Engineer: The target is phosphopantetheine adenylyltransferase from Nitrososphaeria: MKKKYRNVAMGGTFDVLHLGHLDLLKKAFDISFYVVIGLTSDYFAKERLKKNLKNPFEIRLNNLKALITREIGSTSFEITKLEEEFGPLILSNKIDCLVASSETSKKGELINKLRTDKGLDAIDIITVGLRMADDGLPISSTRIRNHEINPYGKVLGSKK

The starting minibinder is: MTLKEKLLKLELKIDFLDQMQAGLFIMANYFSPEERKELKKAFNEELDEVIAQKEEVEKELAQ

The two are predicted to dock like this:
């Protein structure tokens, strides 16, 4: 497969890693020579996103690096700590694409409408479908944290 | 739809907003200061609404 982009952006909390996160990462590395990953701080995840965070930032960072090394083997990436939404300008590589999962398709359209209304070029946004667990519901960190499924989407016993 | 299924949908929506905002932060230099303000406002409004709905569902589940 020929890489289309020089640099792509992606990001999130990546608290309890699972196959859905791997799908996102594989897509980003498949289509781009370099991947810039934003990893949310503990403060942002807990206070703004109201997530029941299991792993502190350093653990999430190390687990994410380990996953990329083990399952992808690329070194063409960087991980940036994000303290707030839409923070200061980043003095980094030119980014030409965003990779994200999609539960609803209309949010990517908002970003590009804002840009085209001002006469700017649309940003390529590549979405990756949700990975389904064995019960037909999506894999999520919350479901794993609650012992409903494992990171591979296998439904755990009746204990929920 | 059950309350648990509704909660899952709301949590996935928060995860999507998380991923989009994190990625857009990295791309912040492609947005004017005014564009960043508009995007921040739009995402914050939706995030606040989703969190409020999630908290309501959590209260119902605790009953």
């Amino acid at each position: 497969m020929k890489k289309k982009y020089r640099n792509v952006a992606m990001g999130g909390t990546f608290d309890v890693l699972h196959l859905g996160h791997l799908d996102l990462l594989k897509k980003a590395f498949d289509i781009s020579f370099y991947v810039v990953i934003g990893l949310t701080s503990d403060y942002f995840a807990k206070e703004r996103l109201k997530k029941n965070l299991k792993n502190p930032f350093e653990i999430r960072l190390n687990n994410l690096k380990a996953l990329i090394t083990r399952e992808i083997g690329s070194t063409s990436f960087e991980i940036t700590k994000l303290e707030e939404e839409f923070g200061p300008l980043i003095l980094s590589n030119k980014i030409d694409c965003l990779v994200a999962s999609s539960e609803t398709s209309k949010k990517g359209e908002l970003i590009n409408k804002l840009r085209t209304d001002k006469g700017l070029d649309a940003i390529d946004i590549i979405t990756v479908g949700l990975r389904m667990a064995d019960d037909g519901l999506p894999i999520s960190s919350t479901r794993i944290r609650n012992h409903e499924i494992n990171p591979y989407g296998k439904v755990l016993g009746s204990k929920k | 739809m059950t309350l648990k299924e509704k909660l899952l949908k709301l949590e996935l929506k928060i995860d999507f907003l998380d991923q989009m905002q994190a990625g857009l932060f990295i791309m912040a230099n492609y947005f004017s200061p005014e564009e960043r303000k508009e995007l921040k406002k739009a995402f914050n409004e939706e995030l606040d609404e989703v969190i409020a709905q999630k908290e309501e569902v959590e209260k119902e589940l605790a009953q």

Analyst: Every structure and change in binding here is a computational prediction, unconfirmed by measurement.

Engineer: The binder's I14 rests against the target's L49. Does I to M at position 14 improve or worsen binding?

Analyst: It worsens predicted binding, so the starting design stays. Methionine only grazes target L49 and K51, which suggests that branched isoleucine makes the snugger hydrophobic contact.

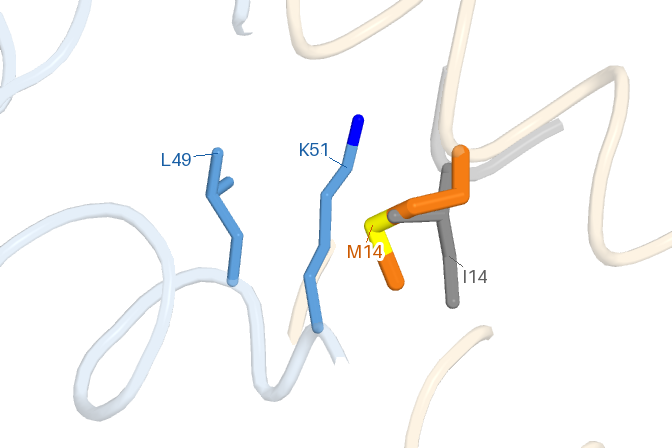
I to M at position 14, with the old side chain gray, the new one orange, and target L49 and K51 blue. Throughout, dashed lines are the polar contacts of just the one model drawn; the description keeps to bonds found in a majority of the models.

Engineer: Binder A22 sits against target G11. Does A to W at position 22 make the binder less effective?

Analyst: No, it is predicted to be about equally effective, and alanine stays. Tryptophan adds target I37, G38, T80 and L82 and hydrogen bonds to the G38 backbone. Binder I26 loses some packing, possibly cancelling the gain.

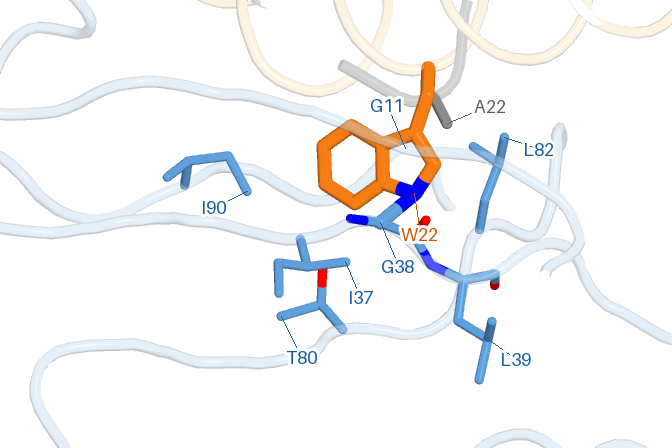
A to W at position 22, with target G11, I37, G38, T80 and L82.

Engineer: Binder F25 lies against target L82, F86 and G87. Which way does binding move with F to Q at position 25?

Analyst: Upward: predicted binding improves, making this the best design so far. Glutamine keeps those neighbours, adds target L89 and hydrogen bonds to the backbone of E84 and G87. This loop may fit better without a bulky, rigid ring against it, so the new bonds need not be the cause.

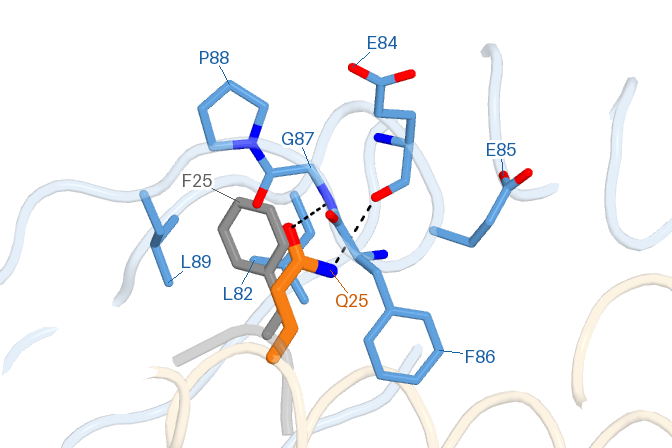
F to Q at position 25, with target L82, E84, F86, G87 and L89.

Engineer: Binder E11 touches target T142. Is E to L at position 11 favourable?

Analyst: It is neutral in the prediction and is not kept. Leucine touches target T142 too, so that contact probably needs no charge.

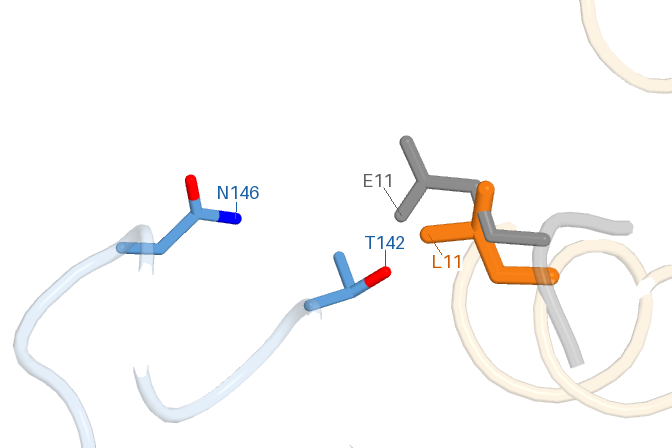
E to L at position 11, with target T142 and N146.

Engineer: Binder Y30 now touches target I123 and hydrogen bonds to the D96 backbone, while its own backbone bonds to target R115. True or false: Y to Q at position 30 weakens binding.

Analyst: False, predicted binding strengthens, and the best design so far now carries Q25 and Q30. The new glutamine lies against target K94 and I95 and hydrogen bonds to the I95 backbone. A slim, flexible amide may suit this loop better than a large ring.

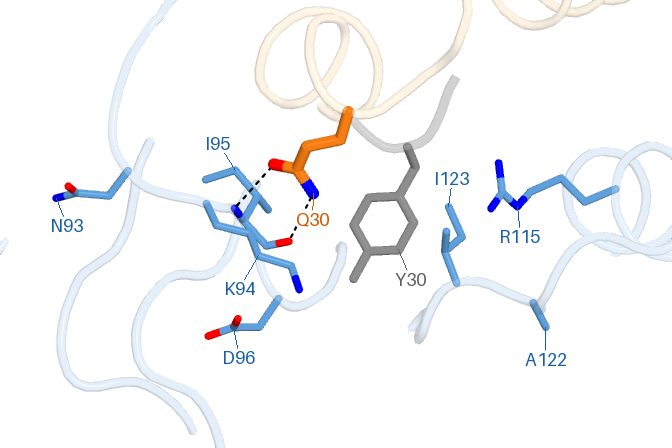
Y to Q at position 30, with target K94, I95, D96, R115 and I123.

Engineer: Binder Q21 contacts target F44, E85 and F86. Does Q to M at position 21 enhance affinity over the best design so far?

Analyst: No, predicted affinity is comparable, so glutamine stays. Methionine retains only target F86, but gains elsewhere, such as binder F31 meeting target I111, may compensate.

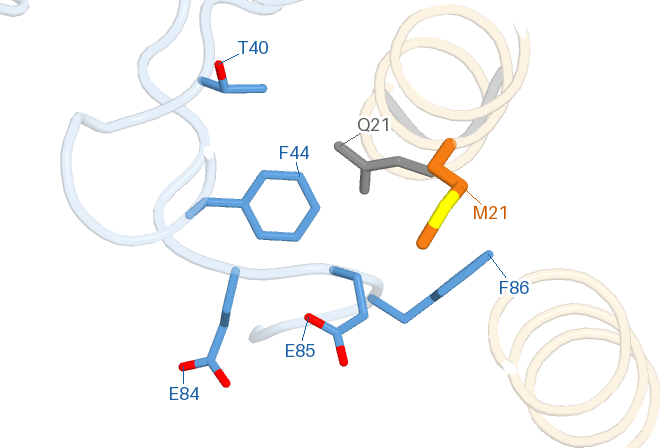
Q to M at position 21, with target F44, E85 and F86.

Engineer: Binder F16 leans on target K107. Does F to Q at position 16 improve or worsen binding?

Analyst: Neither; the prediction looks neutral, and phenylalanine remains. Glutamine shifts to target E103 and T104 while binder M20 takes over the K107 contact, apparently an even trade.

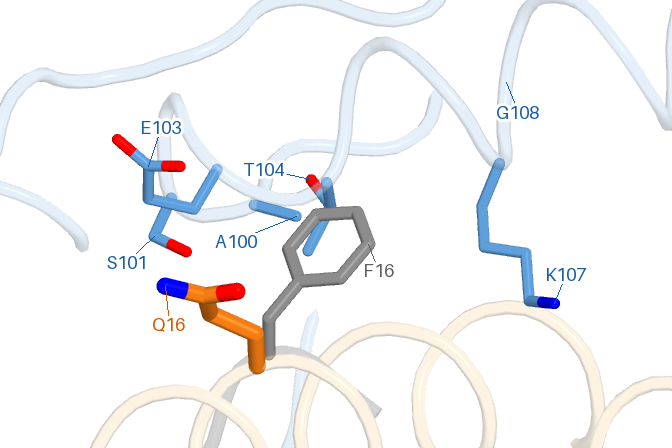
F to Q at position 16, with target E103, T104 and K107.

Engineer: Binder L24 nestles among target F86, L98 and I111. Does L to M at position 24 make binding less effective?

Analyst: No, it is modelled as similarly effective, and leucine stays. Methionine loses target L98 but still covers F86 and I111, probably enough for this hydrophobic patch.

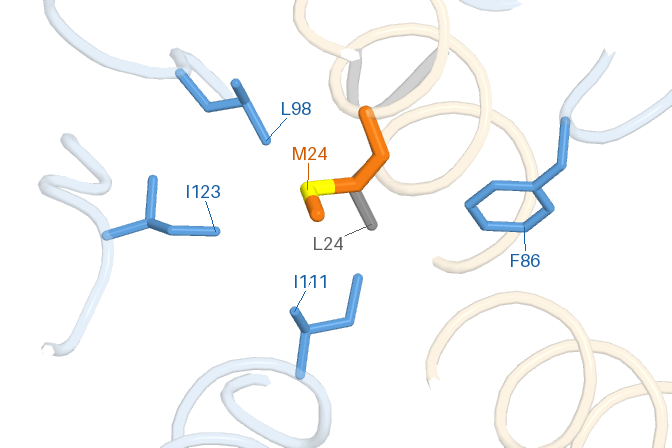
L to M at position 24, with target F86, L98 and I111.

Engineer: Binder Q25 touches target L82 and F86 and bonds to the E84 and G87 backbone. Which way does Q to R at position 25 move binding?

Analyst: There is no predicted shift, so glutamine stays. Arginine keeps only target L82 and makes neither hydrogen bond, suggesting that the earlier gain owes more to removing phenylalanine.

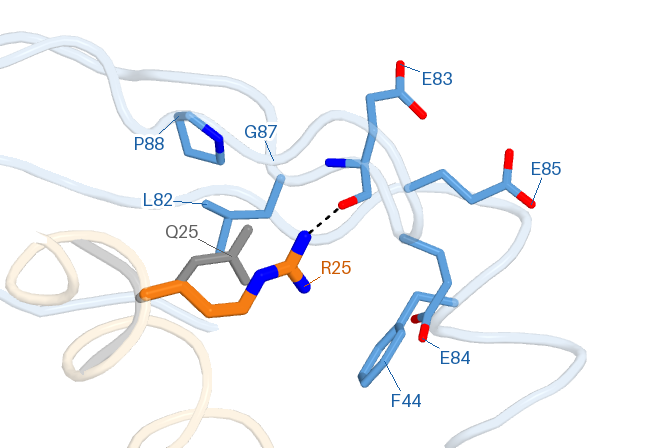
Q to R at position 25, with target L82, E84 and G87.

Engineer: Is F to Y at position 16, where the binder's ring meets target K107, a favourable mutation?

Analyst: It is computed to be neutral and is set aside. Tyrosine contacts target S101 and E103 and hydrogen bonds to the G108 backbone. Binder Q25 loses its bond to target G87, perhaps offsetting that.

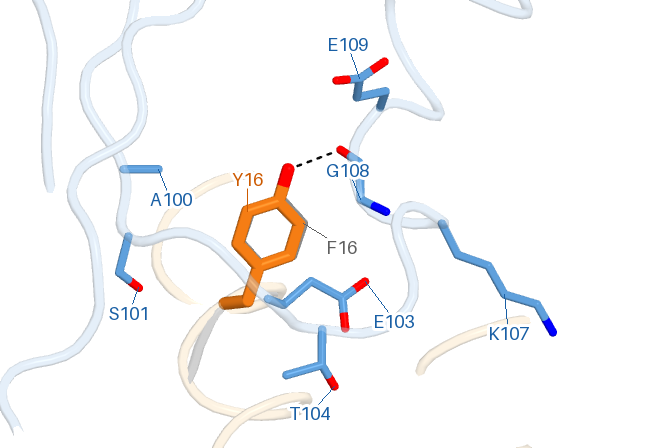
F to Y at position 16, with target S101, E103, K107 and G108.

Engineer: True or false: Q to L at position 21, replacing the glutamine against target F44, E85 and F86, weakens binding.

Analyst: False; predicted binding barely shifts, and glutamine remains. Leucine holds target E85 and F86, so packing here seems not to require an amide.

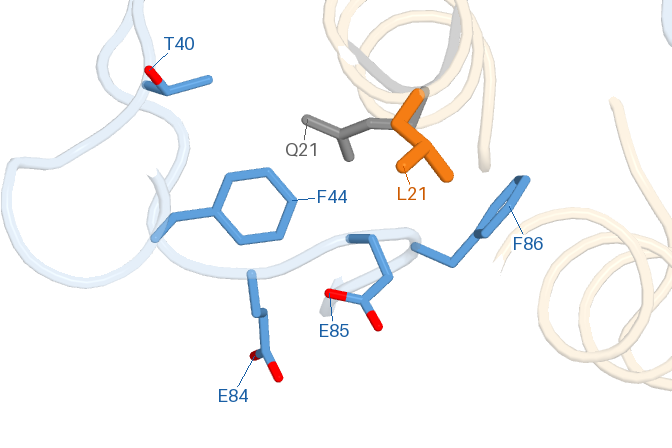
Q to L at position 21, with target F44, E85 and F86.

Engineer: Binder Q19 hydrogen bonds to the side chain and backbone of target S101. Does Q to R at position 19 enhance affinity?

Analyst: No, expected affinity is comparable, and the mutation is dropped. Arginine keeps the side-chain bond and reaches the target's L24, which may make up for the lost backbone bond.

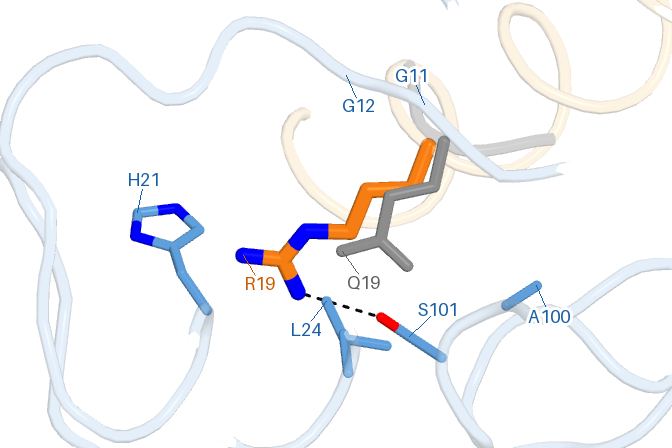
Q to R at position 19, with target L24 and S101.

Engineer: Does A to M at position 22, replacing the alanine beside target G11, improve or worsen binding?

Analyst: Neither, by prediction, so alanine stays. Methionine adds target T40, F44, L82 and E85, while binder Q21 loses target F44 and F86. As with tryptophan, extra bulk may gain contacts at a neighbour's expense.

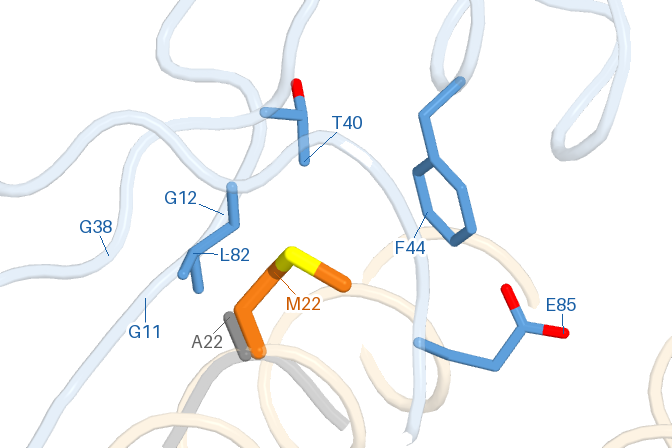
A to M at position 22, with target G11, T40, F44, L82 and E85.

Engineer: Does F to N at position 16, removing the ring that touches target K107, make the binder less effective?

Analyst: No, modelled binding is about equal, and phenylalanine stays. Asparagine hydrogen bonds to target S101 and S105 and touches E103. This polar surface seems to accept rings and amides alike.

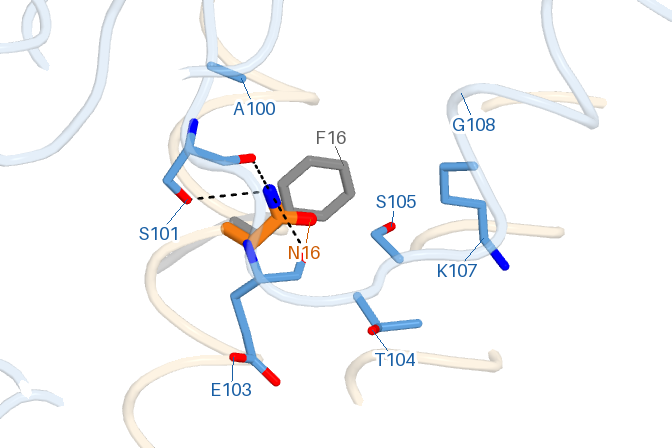
F to N at position 16, with target S101, E103, S105 and K107.

Engineer: Q to I at position 25 replaces the amide that meets target L82 and F86 and bonds to that loop's backbone. Which way does binding go?

Analyst: Neither way in the prediction, and glutamine remains. Isoleucine sits against target F44, L82 and F86 without those bonds, again suggesting that losing the ring matters more than polarity.

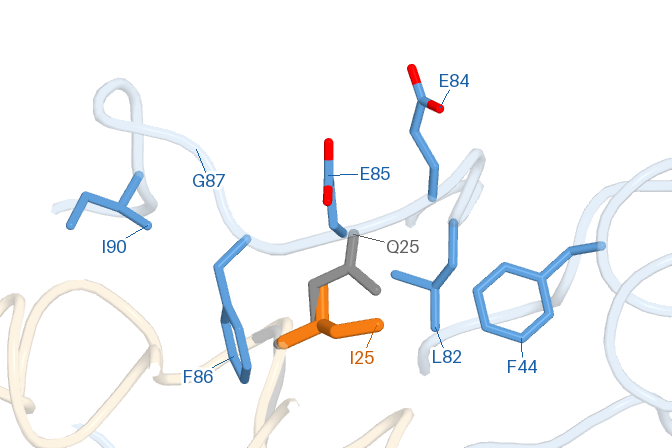
Q to I at position 25, with target F44, L82 and F86.

Engineer: Is Q to I at position 21 favourable, given the glutamine's contacts with target F44, E85 and F86?

Analyst: It is predicted to be neither favourable nor harmful, and is not adopted. Isoleucine keeps target E85 and F86. Every residue tried here reaches F86, which may explain their similarity.

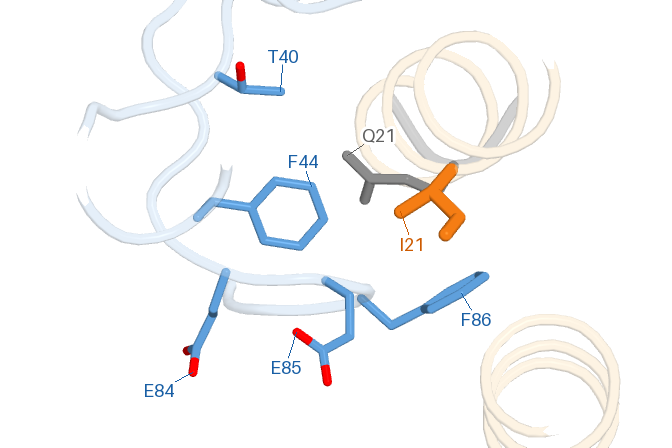
Q to I at position 21, with target F44, E85 and F86.

Engineer: R36, on the binder's second helix, has no consistent target contact. True or false: R to Y at position 36 weakens binding.

Analyst: False; computed binding hardly moves, so arginine stays. Tyrosine meets target F86 and hydrogen bonds to the G87 backbone. The contacts do not explain why this brings no gain.

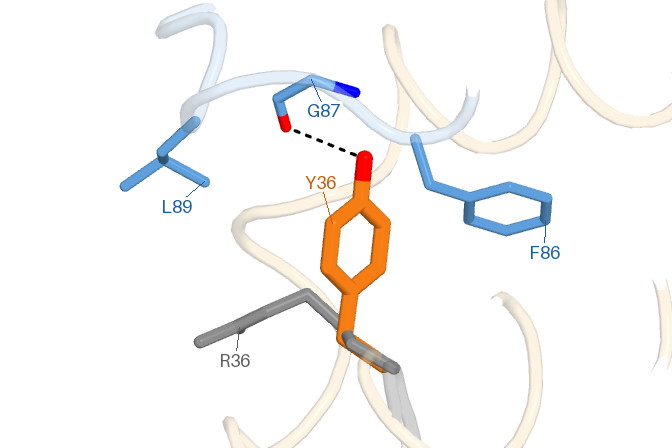
R to Y at position 36, with target F86, G87 and L89.

Engineer: Binder E46 lies against target K107. Does E to Q at position 46 enhance affinity?

Analyst: No, predicted affinity is comparable, and glutamate remains. Glutamine merely brushes target L110, so the lysine contact probably contributes little.

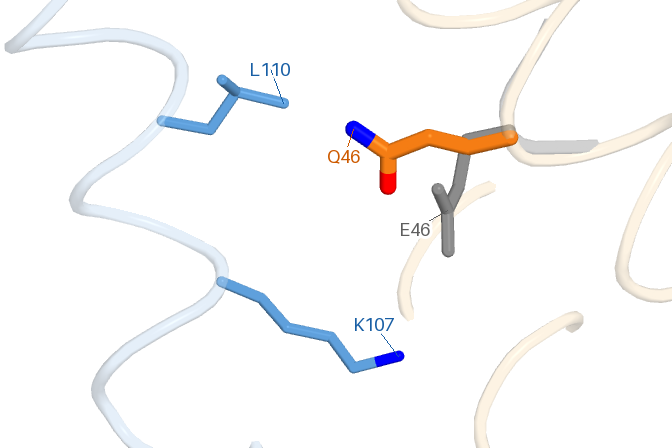
E to Q at position 46, with target K107 and L110.

Engineer: Binder L47 contacts target R48 and L49. Does L to F at position 47 improve or worsen binding?

Analyst: Neither; it is modelled as neutral, and leucine stays. Phenylalanine keeps target L49, while binder I14 moves from that residue to target K51. The ring seems to rearrange the packing without improving it.

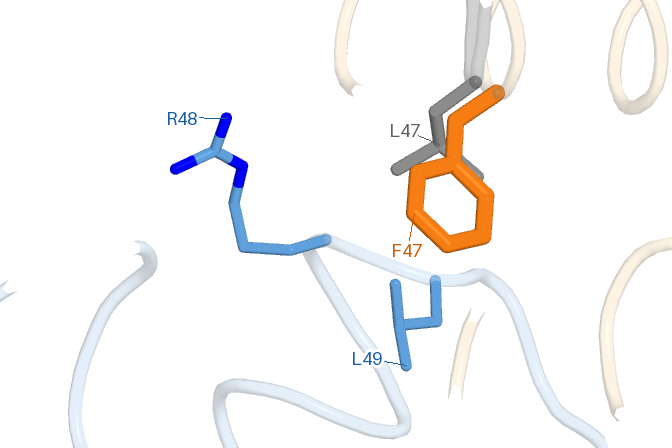
L to F at position 47, with target R48 and L49.

Engineer: Which design is best overall?

Analyst: The one combining F to Q at position 25 with Y to Q at position 30. It is predicted to bind far better than the start, with a confidently modelled interface: MTLKEKLLKLELKIDFLDQMQAGLQIMANQFSPEERKELKKAFNEELDEVIAQKEEVEKELAQ

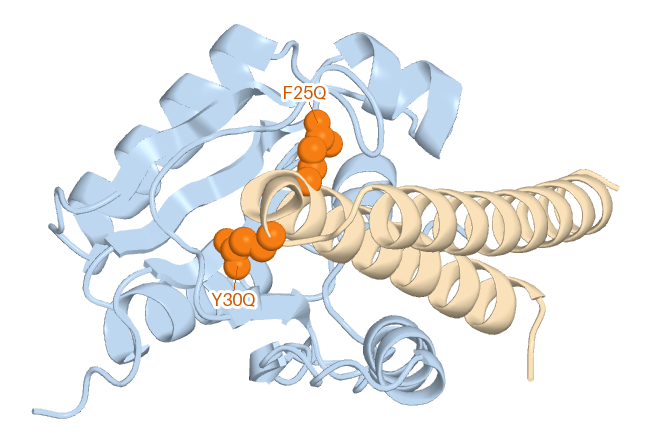
The final complex, with the target pale blue, the binder pale orange, and the changed side chains Q25 and Q30 as orange spheres.

Engineer: What does this target want from a binder?

Analyst: The predictions favour a first helix with hydrophobic side chains at its centre: L24 against target F86, L98 and I111, I26 against the strands bearing target A9 and V36 to G38, and M27 against target I95 and I123. Polar contacts lie alongside, with binder D15 and D18 pairing with target K51 and binder Q19 bonding to target S101. On the second helix, L39 and F43 cover target F86, while N44 and D48 engage target R48. Most of these positions are never varied, so their importance is inferred from contacts.

The predicted gains come from replacing aromatic rings beside target loops. Position 30 favours glutamine over tyrosine, and position 25 favours glutamine over phenylalanine, with arginine or isoleucine serving about as well as glutamine. Positions 16, 21 and 22 tolerate several side chains, but added bulk or hydrogen bonds there bring no predicted benefit. The predictions favour keeping isoleucine at position 14 against target L49, and avoiding both methionine there and the original rings at 25 and 30.